# Mutations in a minibinder against a *Myroides* DUF4252 protein

The target is a DUF4252 domain-containing protein from *Myroides*.

Target sequence: MKYIIKKAIITLLFVFGFSLNFFAQEAFSEFEKDKQVNNVIVNKKMFEMMSNVKVNQSSEEDKAYFNLIKKLDNLRVFHTKNDASKSKMTTAVADYASKKGLKQFSSSNKNGAEVTIYINKDGSATNVNELVMLNQDSSKGENSIMYLQGSFSINEISALTNKMNLPVGDSFK

Starting binder sequence: EEVRRLRLRGYDVEVRRRGDAVHLRIRKVGSPRPARFVYRDGELEAYDLDDVEGNHALVIAIAAQVADEQ

Co-folded model of the target and the binder:
């Protein structure tokens, strides 16, 4: 009787834990509804459609961009000048990095903005699967978050941010 | 025929559903020259993309966004 009950409990927890992965919220989804926050969201289906469009790839940056987007699963960028939303962004990035066990990859000043980059704990500059960037530009009164999932190198990101004109300032330049 | 108009990231977008396809016309605000896209069966095909003013990668991203919302 004790063994049957223990097996049932273990089986139930395993099935419940497996199902939980299908209900995870999208990263930083609170900012999608914030009317003071601009967003750019590209999901995997969109990356697949974009990568299949026939384009003249005449520059090295074009080639880098189209090669990169084939390896991306999720892009979410948020940008605001609103003081309350800026404060929420700073808190949300810190909480997300802590909850997900991300490591700080860098903290730097990029043209007067404080830029902090977190990546997956087992990642490196040449092998990233999950990235969160916070840009805090006190001189312009602007904050931005960039969330990126896929399989990429840090050096590849500038082709994405430049070609899509993302509101992330000089964070990846 | 249902025709919708919207503005995204400095571009004007016209959306027309024609049968099993969605037709998009995307132009930079103030420009007379659109790119055209046809979305059918989860695939996006571009026409006149070299003629559109502005950033081609951004125009493609806007097209994909609008198509995904269909």
């Amino acid at each position: 009787m004790k063994y049957i009950i223990k097996k049932a409990i273990i089986t139930l927890l395993f099935v419940f834990g497996f199902s939980l992965n299908f209900f995870a919220q999208e990263a930083f989804s609170e900012f999608e509804k914030d009317k003071q926050v601009n967003n750019v969201i590209v999901n995997k289906k969109m990356f697949e459609m974009m990568s299949n469009v026939k384009v003249n790839q005449s520059s090295e940056e074009d080639k880098a961009y189209f090669n990169l987007i084939k390896k991306l699963d999720n892009l979410r960028v948020f940008h605001t000048k609103n003081d309350a939303s800026k404060s929420k962004m700073t808190t949300a990035v810190a909480d997300y990095a802590s909850k997900k066990g991300l490591k700080q990859f860098s903290s730097s000043n990029k043209n007067g903005a404080e830029v902090t980059i977190y990546i997956n704990k087992d990642g490196s500059a040449t092998n990233v699967n999950e990235l969160v960037m916070l840009n805090q530009d006190s001189s312009k009164g602007e904050n931005s978050i960039m969330y990126l999932q896929g399989s990429f190198s840090i050096n590849e990101i500038s082709a994405l941010t430049n070609k899509m004109n993302l509101p992330v300032g000089d964070s990846f330049k | 025929e249902e025709v919708r108009r919207l503005r995204l990231r400095g571009y004007d977008v016209e959306v027309r559903r024609r049968g099993d396809a969605v037709h998009l016309r995307i132009r930079k605000v103030g420009s007379p020259r659109p790119a055209r896209f046809v979305y059918r069966d989860g695939e996006l095909e571009a026409y006149d993309l070299d003629d559109v003013e502005g950033n081609h990668a951004l125009v493609i991203a806007i097209a994909a966004q609008v198509a995904d919302e269909q």

All structures here are computed rather than measured, as is every judgement of whether a mutation strengthens, weakens or preserves binding.

## Ala64Arg

Ala64, in the binder's helix, rests against the target's Met46, Met49 and Met50. Predicted binding after Ala64Arg is far weaker than for the starting design, the first incumbent. No reliable pose emerges, probably because a long, charged side chain cannot fit among these nonpolar methionines.

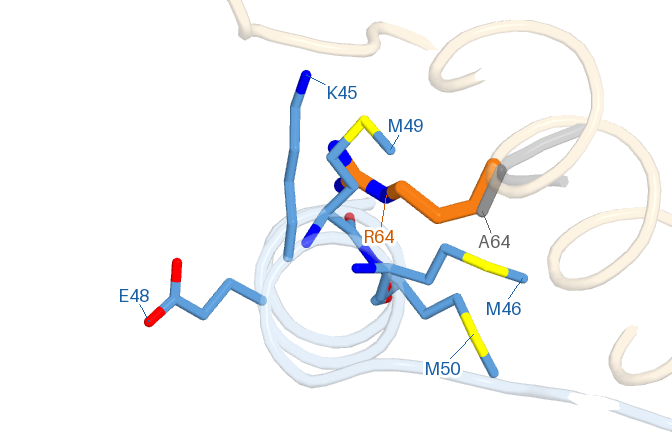
Ala64Arg overlaid on the incumbent's pose near target Met46, Met49 and Met50, with the old side chain gray, the new one orange and target residues blue. Dashes in these pictures mark polar contacts in a single prediction; the text goes by what most predictions agree on, which may be fewer bonds.

## Gly42Ser, Ala46Glu and Gln65Glu

The binder's loop residue Gly42 grazes target Met49, its strand residue Ala46 grazes target Val53, and its helical Gln65 lies against target Met46. The computed call on mutating all three is much worse, with no dependable pose. Two new carboxylates near hydrophobic surface may be costly, but no single mutation can be blamed.

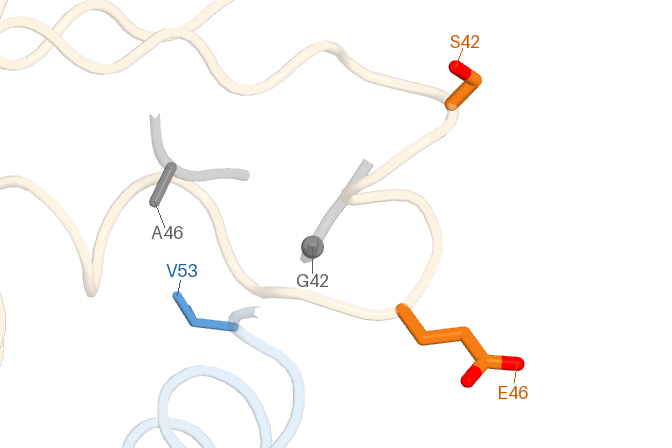
Ala46Glu and Gly42Ser overlaid on the incumbent's pose, with target Val53.

## Leu49Trp

Leu49, in a binder loop, only brushes the target's Val53, Lys54 and Val55. The predicted verdict on Leu49Trp is greatly reduced binding. The tryptophan does settle against target Val55, so the contacts do not explain the loss.

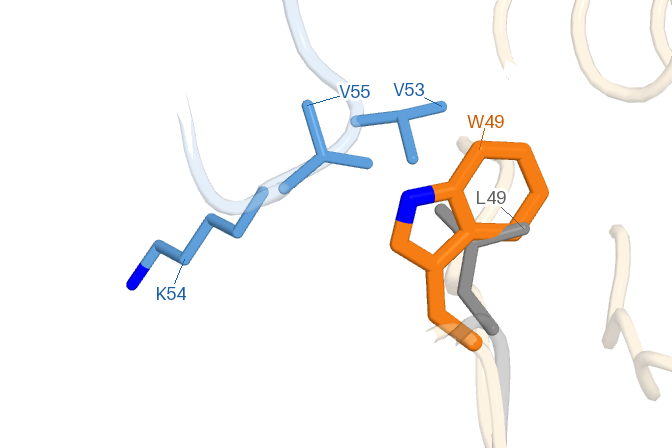
Leu49Trp with target Val53, Lys54 and Val55.

## Ala64Tyr

This variant puts an aromatic ring where the binder's Ala64 meets the three target methionines. Expected affinity after Ala64Tyr stands far below the incumbent's. The binder cannot be placed with confidence, which suggests that even an uncharged side chain can be too bulky here.

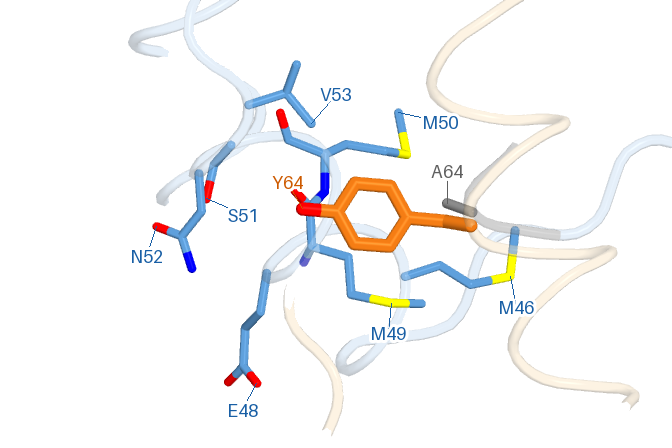
Ala64Tyr overlaid on the incumbent's pose, with target Met46, Met49, Met50 and Val53.

## Ala64Met

Methionine is flexible and nonpolar, like the target's Met46, Met49 and Met50 around binder Ala64. The modelled effect of Ala64Met on binding is strongly negative. Again there is no trustworthy pose; matching chemistry apparently cannot make up for a lack of room.

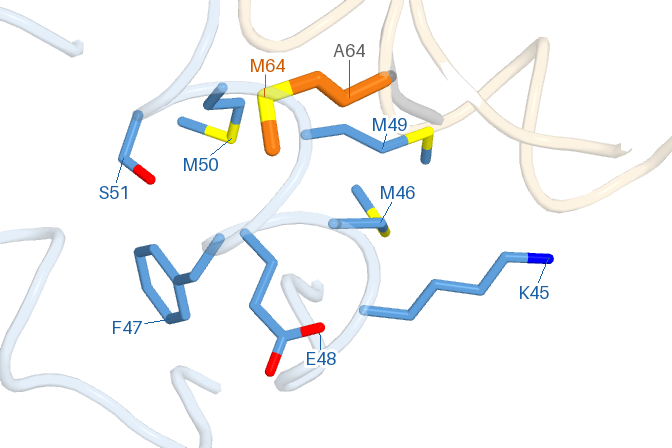
Ala64Met overlaid on the incumbent's pose, with target Met46, Met49 and Met50.

## Leu44Phe, Gln65Ala and Ala67Pro

The binder's strand residue Leu44 contacts target Met49 and Val53, while its helical Gln65 and Ala67 contact target Met46 and Met49, respectively. Predicted binding after the three mutations is much weaker, and the pose is unresolved. Proline could disrupt the helix, phenylalanine could crowd the interface and alanine offers less surface, but their effects cannot be separated.

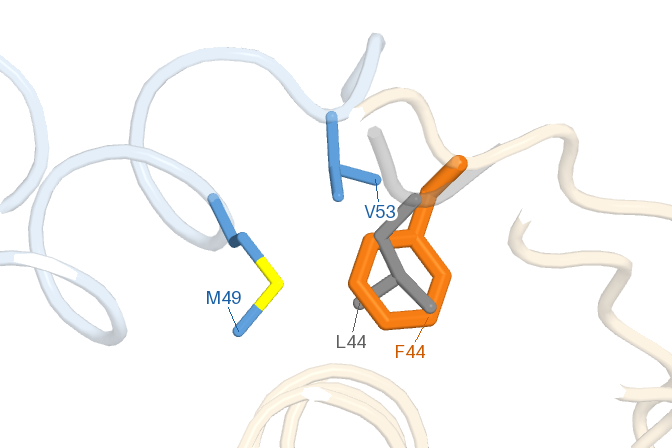
Leu44Phe overlaid on the incumbent's pose, with target Met49 and Val53.

## Asn55Glu

Asn55, in a binder loop, hydrogen-bonds to the backbone of target Lys163. The computed call on Asn55Glu is better, and this variant becomes the incumbent. The glutamate lies against Lys163 and forms a salt bridge with it, while binder Leu58 gains contact with target Met164. These additions plausibly outweigh the new carboxylate's proximity to the like-charged target Asp62.

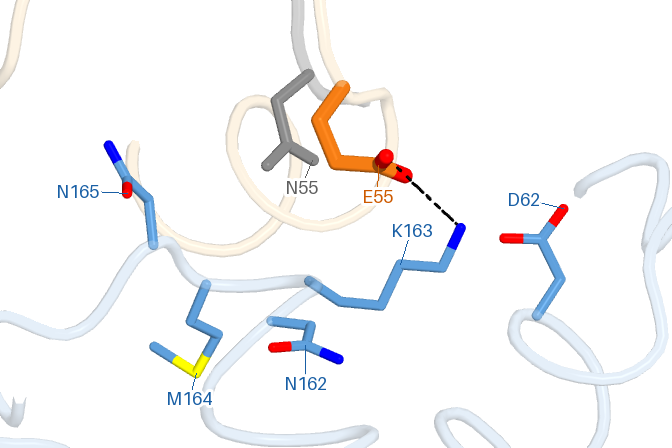
Asn55Glu with target Asp62, Lys163 and Met164.

## Asp50His, Leu58Asp and Ile60Phe

The binder's loop residue Asp50 hydrogen-bonds to target Asn56. In the binder's helix, Leu58 touches target Met164, and Ile60 meets target Met50, Val53 and Phe66. The predicted verdict on mutating all three is sharply reduced binding. No credible pose remains. A charge beside Met164 or a ring in the space fitted by isoleucine could be responsible, as could loss of the hydrogen bond.

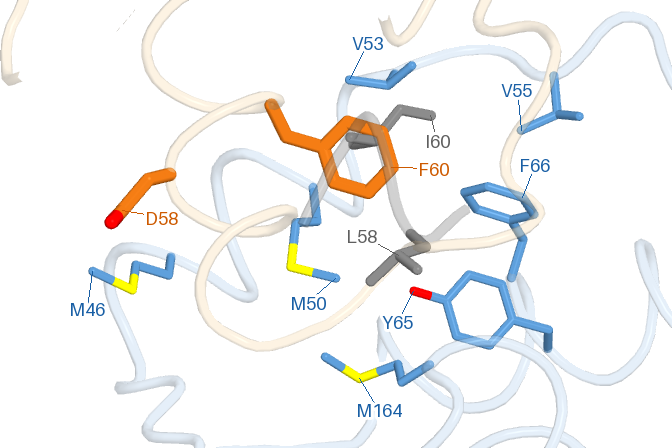
Ile60Phe and Leu58Asp with target Met50, Val53, Phe66 and Met164.

## Ala64Ser

In the current incumbent, binder Ala64 lies mainly against target Met50. Expected affinity after Ala64Ser stands far below the incumbent's. Serine touches target Met46, Met49 and Met50, so lost contact is not the explanation. Burying a hydroxyl among methionines is probably costly, and serine also favors helices less than alanine does. The site seems to need a side chain both small and nonpolar.

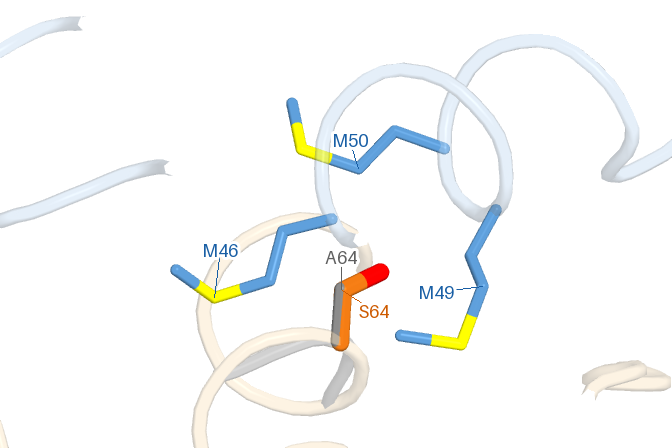
Ala64Ser with target Met46, Met49 and Met50, the old binder overlaid on the new pose.

## Arg9His, Ala57His and Ala61Met

The binder's loop residue Arg9 touches target Val40 and hydrogen-bonds to the backbone of target Met164. In the binder's helix, Ala57 contacts target Tyr65 and Lys163, and Ala61 contacts target Met50. The modelled effect of the three mutations on binding is positive, and they join Asn55Glu in the new incumbent.

Binder His57 keeps the alanine's contacts, adds target Phe66 and hydrogen-bonds to target Asp62. Binder Met61 reaches the target's Val42, Met46, Met50 and Met164, apparently filling hydrophobic space that alanine leaves empty. Binder His9 retains only the Val40 contact, and binder Glu55 loses both its salt bridge and its close approach to Asp62. The broader helix packing is a plausible source of the gain, though the credit belongs to the set.

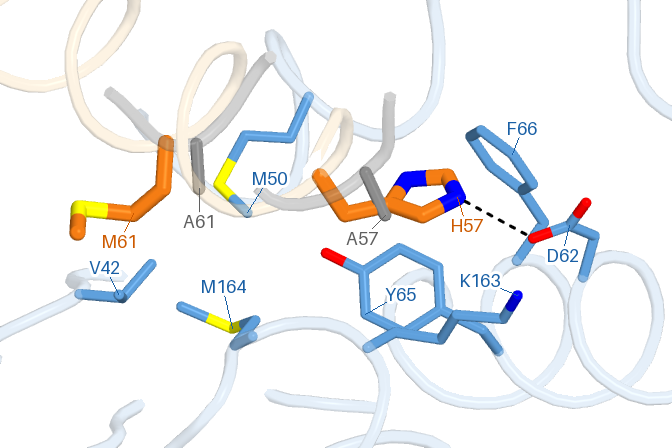
Ala61Met and Ala57His with target Val42, Met50, Asp62, Tyr65, Phe66, Lys163 and Met164.

## Glu55Ile

Binder Glu55 now rests against target Asn165. Predicted binding after Glu55Ile is far weaker, and no reliable pose is found. The incumbent already lacks the salt bridge, so its loss cannot be the cause. A branched, nonpolar residue may simply suit this loop and its polar surroundings less well than glutamate or asparagine.

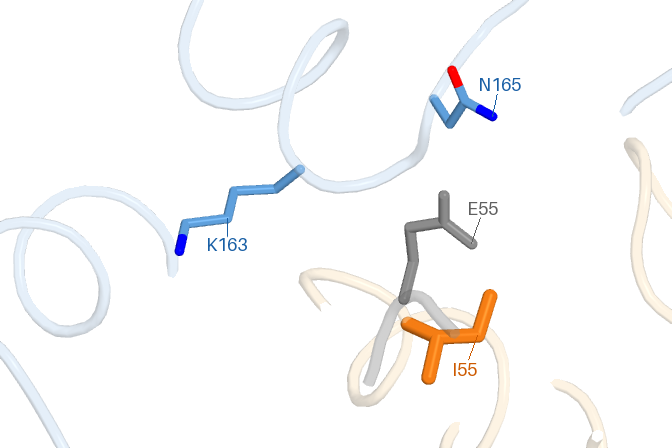
Glu55Ile with target Lys163 and Asn165.

## Met61Leu

Binder Met61 spans the target's Val42, Met46, Met50 and Met164. The computed call on Met61Leu is much worse. Leucine keeps Met50 and Met164 but loses Val42 and Met46. Both side chains are hydrophobic, so methionine's longer, unbranched shape probably makes the difference.

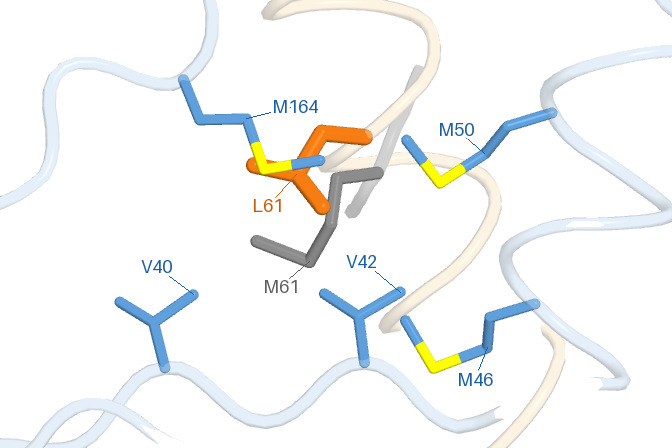
Met61Leu with target Val42, Met46, Met50 and Met164.

## Asp50Leu

By this stage binder Asp50 makes only glancing contact with target Asn56. The predicted verdict on Asp50Leu is greatly reduced binding. The pose shifts, and the leucine lies against target Asp62. A nonpolar group is a poor partner for a carboxylate, which may contribute to the loss.

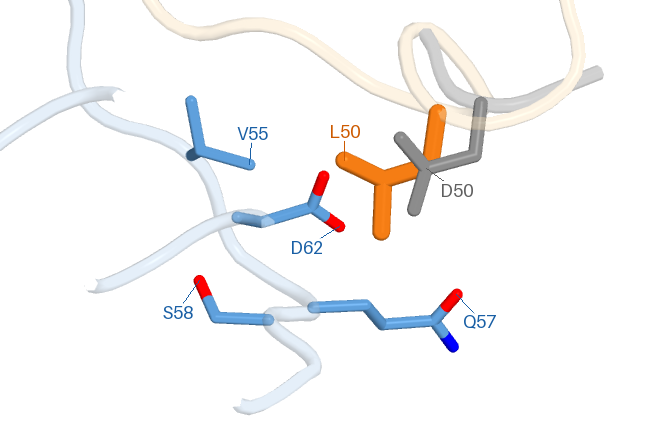
Asp50Leu with target Val55, Gln57 and Asp62, the old binder overlaid on the new pose.

## Ala64Met with His57 and Met61 present

Ala64Met is now made in the current incumbent, where binder Ala64 contacts target Met46, Met49 and Met50. Expected affinity stands far below the incumbent's. The binder adopts a different pose, with its Met64 just grazing target Ile10. The original site evidently has no room for methionine in this background either.

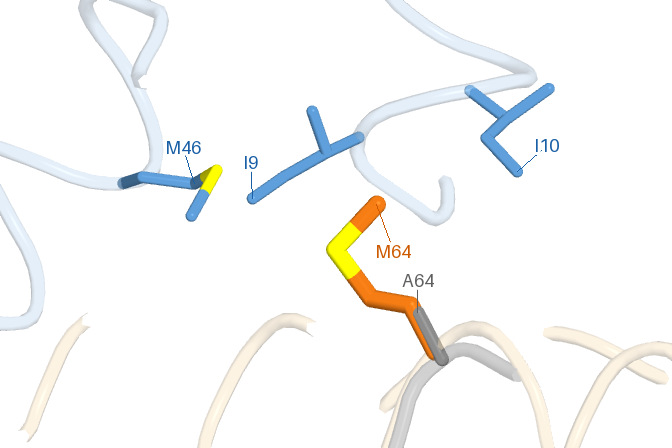
Ala64Met with target Ile9, Ile10 and Met46, the old binder overlaid on the new pose.

## His57Ala, Ile60Met and Asp68Leu

All three positions lie in the binder's helix. His57 hydrogen-bonds to target Asp62 and touches target Tyr65, Phe66 and Lys163, while Ile60 contacts target Met50 and Val53. Asp68 lies against target Met46, hydrogen-bonds to target Asn43 and forms a salt bridge with target Lys45. The modelled effect of the combination on binding is strongly negative.

The pose shifts. Binder Ala57 touches target Tyr65, Lys163 and Met164; binder Met60 trades target Met50 for Phe66; and binder Leu68 meets target Lys45, Met46 and Met49. Both hydrogen bonds and the salt bridge are gone, suggesting that nonpolar contact does not replace them, although no mutation is isolated.

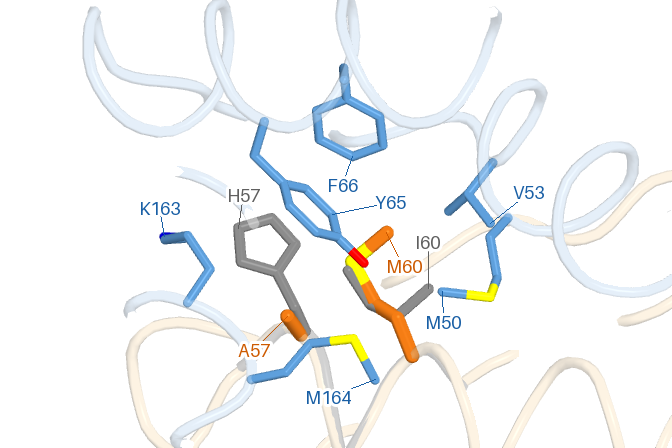
His57Ala and Ile60Met with target Met50, Val53, Tyr65, Phe66, Lys163 and Met164, the old binder overlaid on the new pose.

## Asp50Asn

This mutation removes the charge from binder Asp50, which lightly touches target Asn56, while preserving its size and polarity. Predicted binding after Asp50Asn is about the same, and the incumbent is retained. The asparagine makes no consistent target contact. Set beside the leucine result, this suggests that a small polar residue matters more here than the charge.

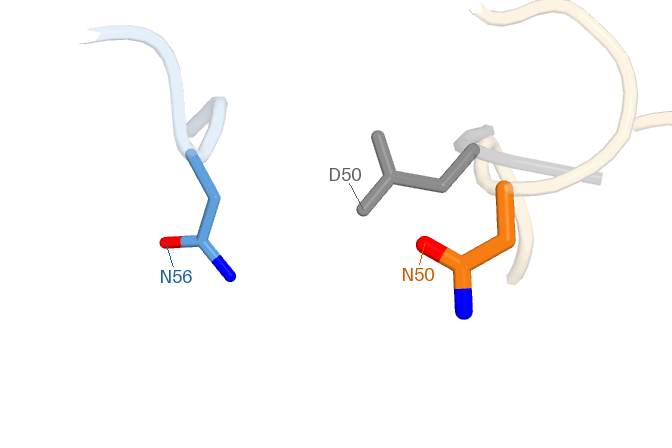
Asp50Asn with target Asn56.

## What the target asks of a binder

The best design carries Arg9His, Asn55Glu, Ala57His and Ala61Met. It is predicted to bind better than the starting design, and its interface is modelled with confidence.

Final binder sequence: EEVRRLRLHGYDVEVRRRGDAVHLRIRKVGSPRPARFVYRDGELEAYDLDDVEGEHHLVIMIAAQVADEQ

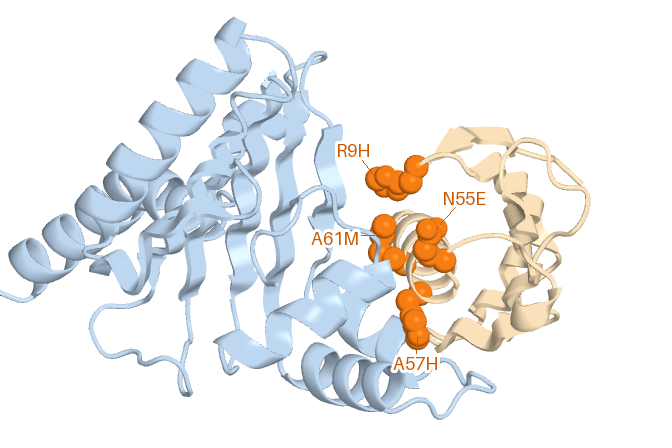
The final complex, with the target pale blue, the binder pale orange and side chains that differ from the start as orange spheres.

The predictions favor a binder helix fitted closely to the target's Met46, Met49 and Met50. At binder position 64 they favor alanine over every larger or more polar residue tried. At position 61 they favor methionine over leucine, apparently for its reach across target Val42, Met46, Met50 and Met164. The binder's Ile60, Gln65 and Ala67 extend this packing, flanked by its Tyr39 on target Met49, Leu44 on target Val53 and His9 on target Val40, though none is tested alone.

Around this core, the favored design pairs binder His57 with target Asp62, Tyr65 and Phe66, binder His56 with target Gln57, and binder Asp68 with target Asn43 and Lys45; their separate contributions are unknown. In the binder's loop, the predictions favor glutamate at position 55 and either aspartate or asparagine at position 50. They weigh against making either site hydrophobic, against tryptophan at binder position 49, and most consistently against adding bulk or polarity at binder position 64.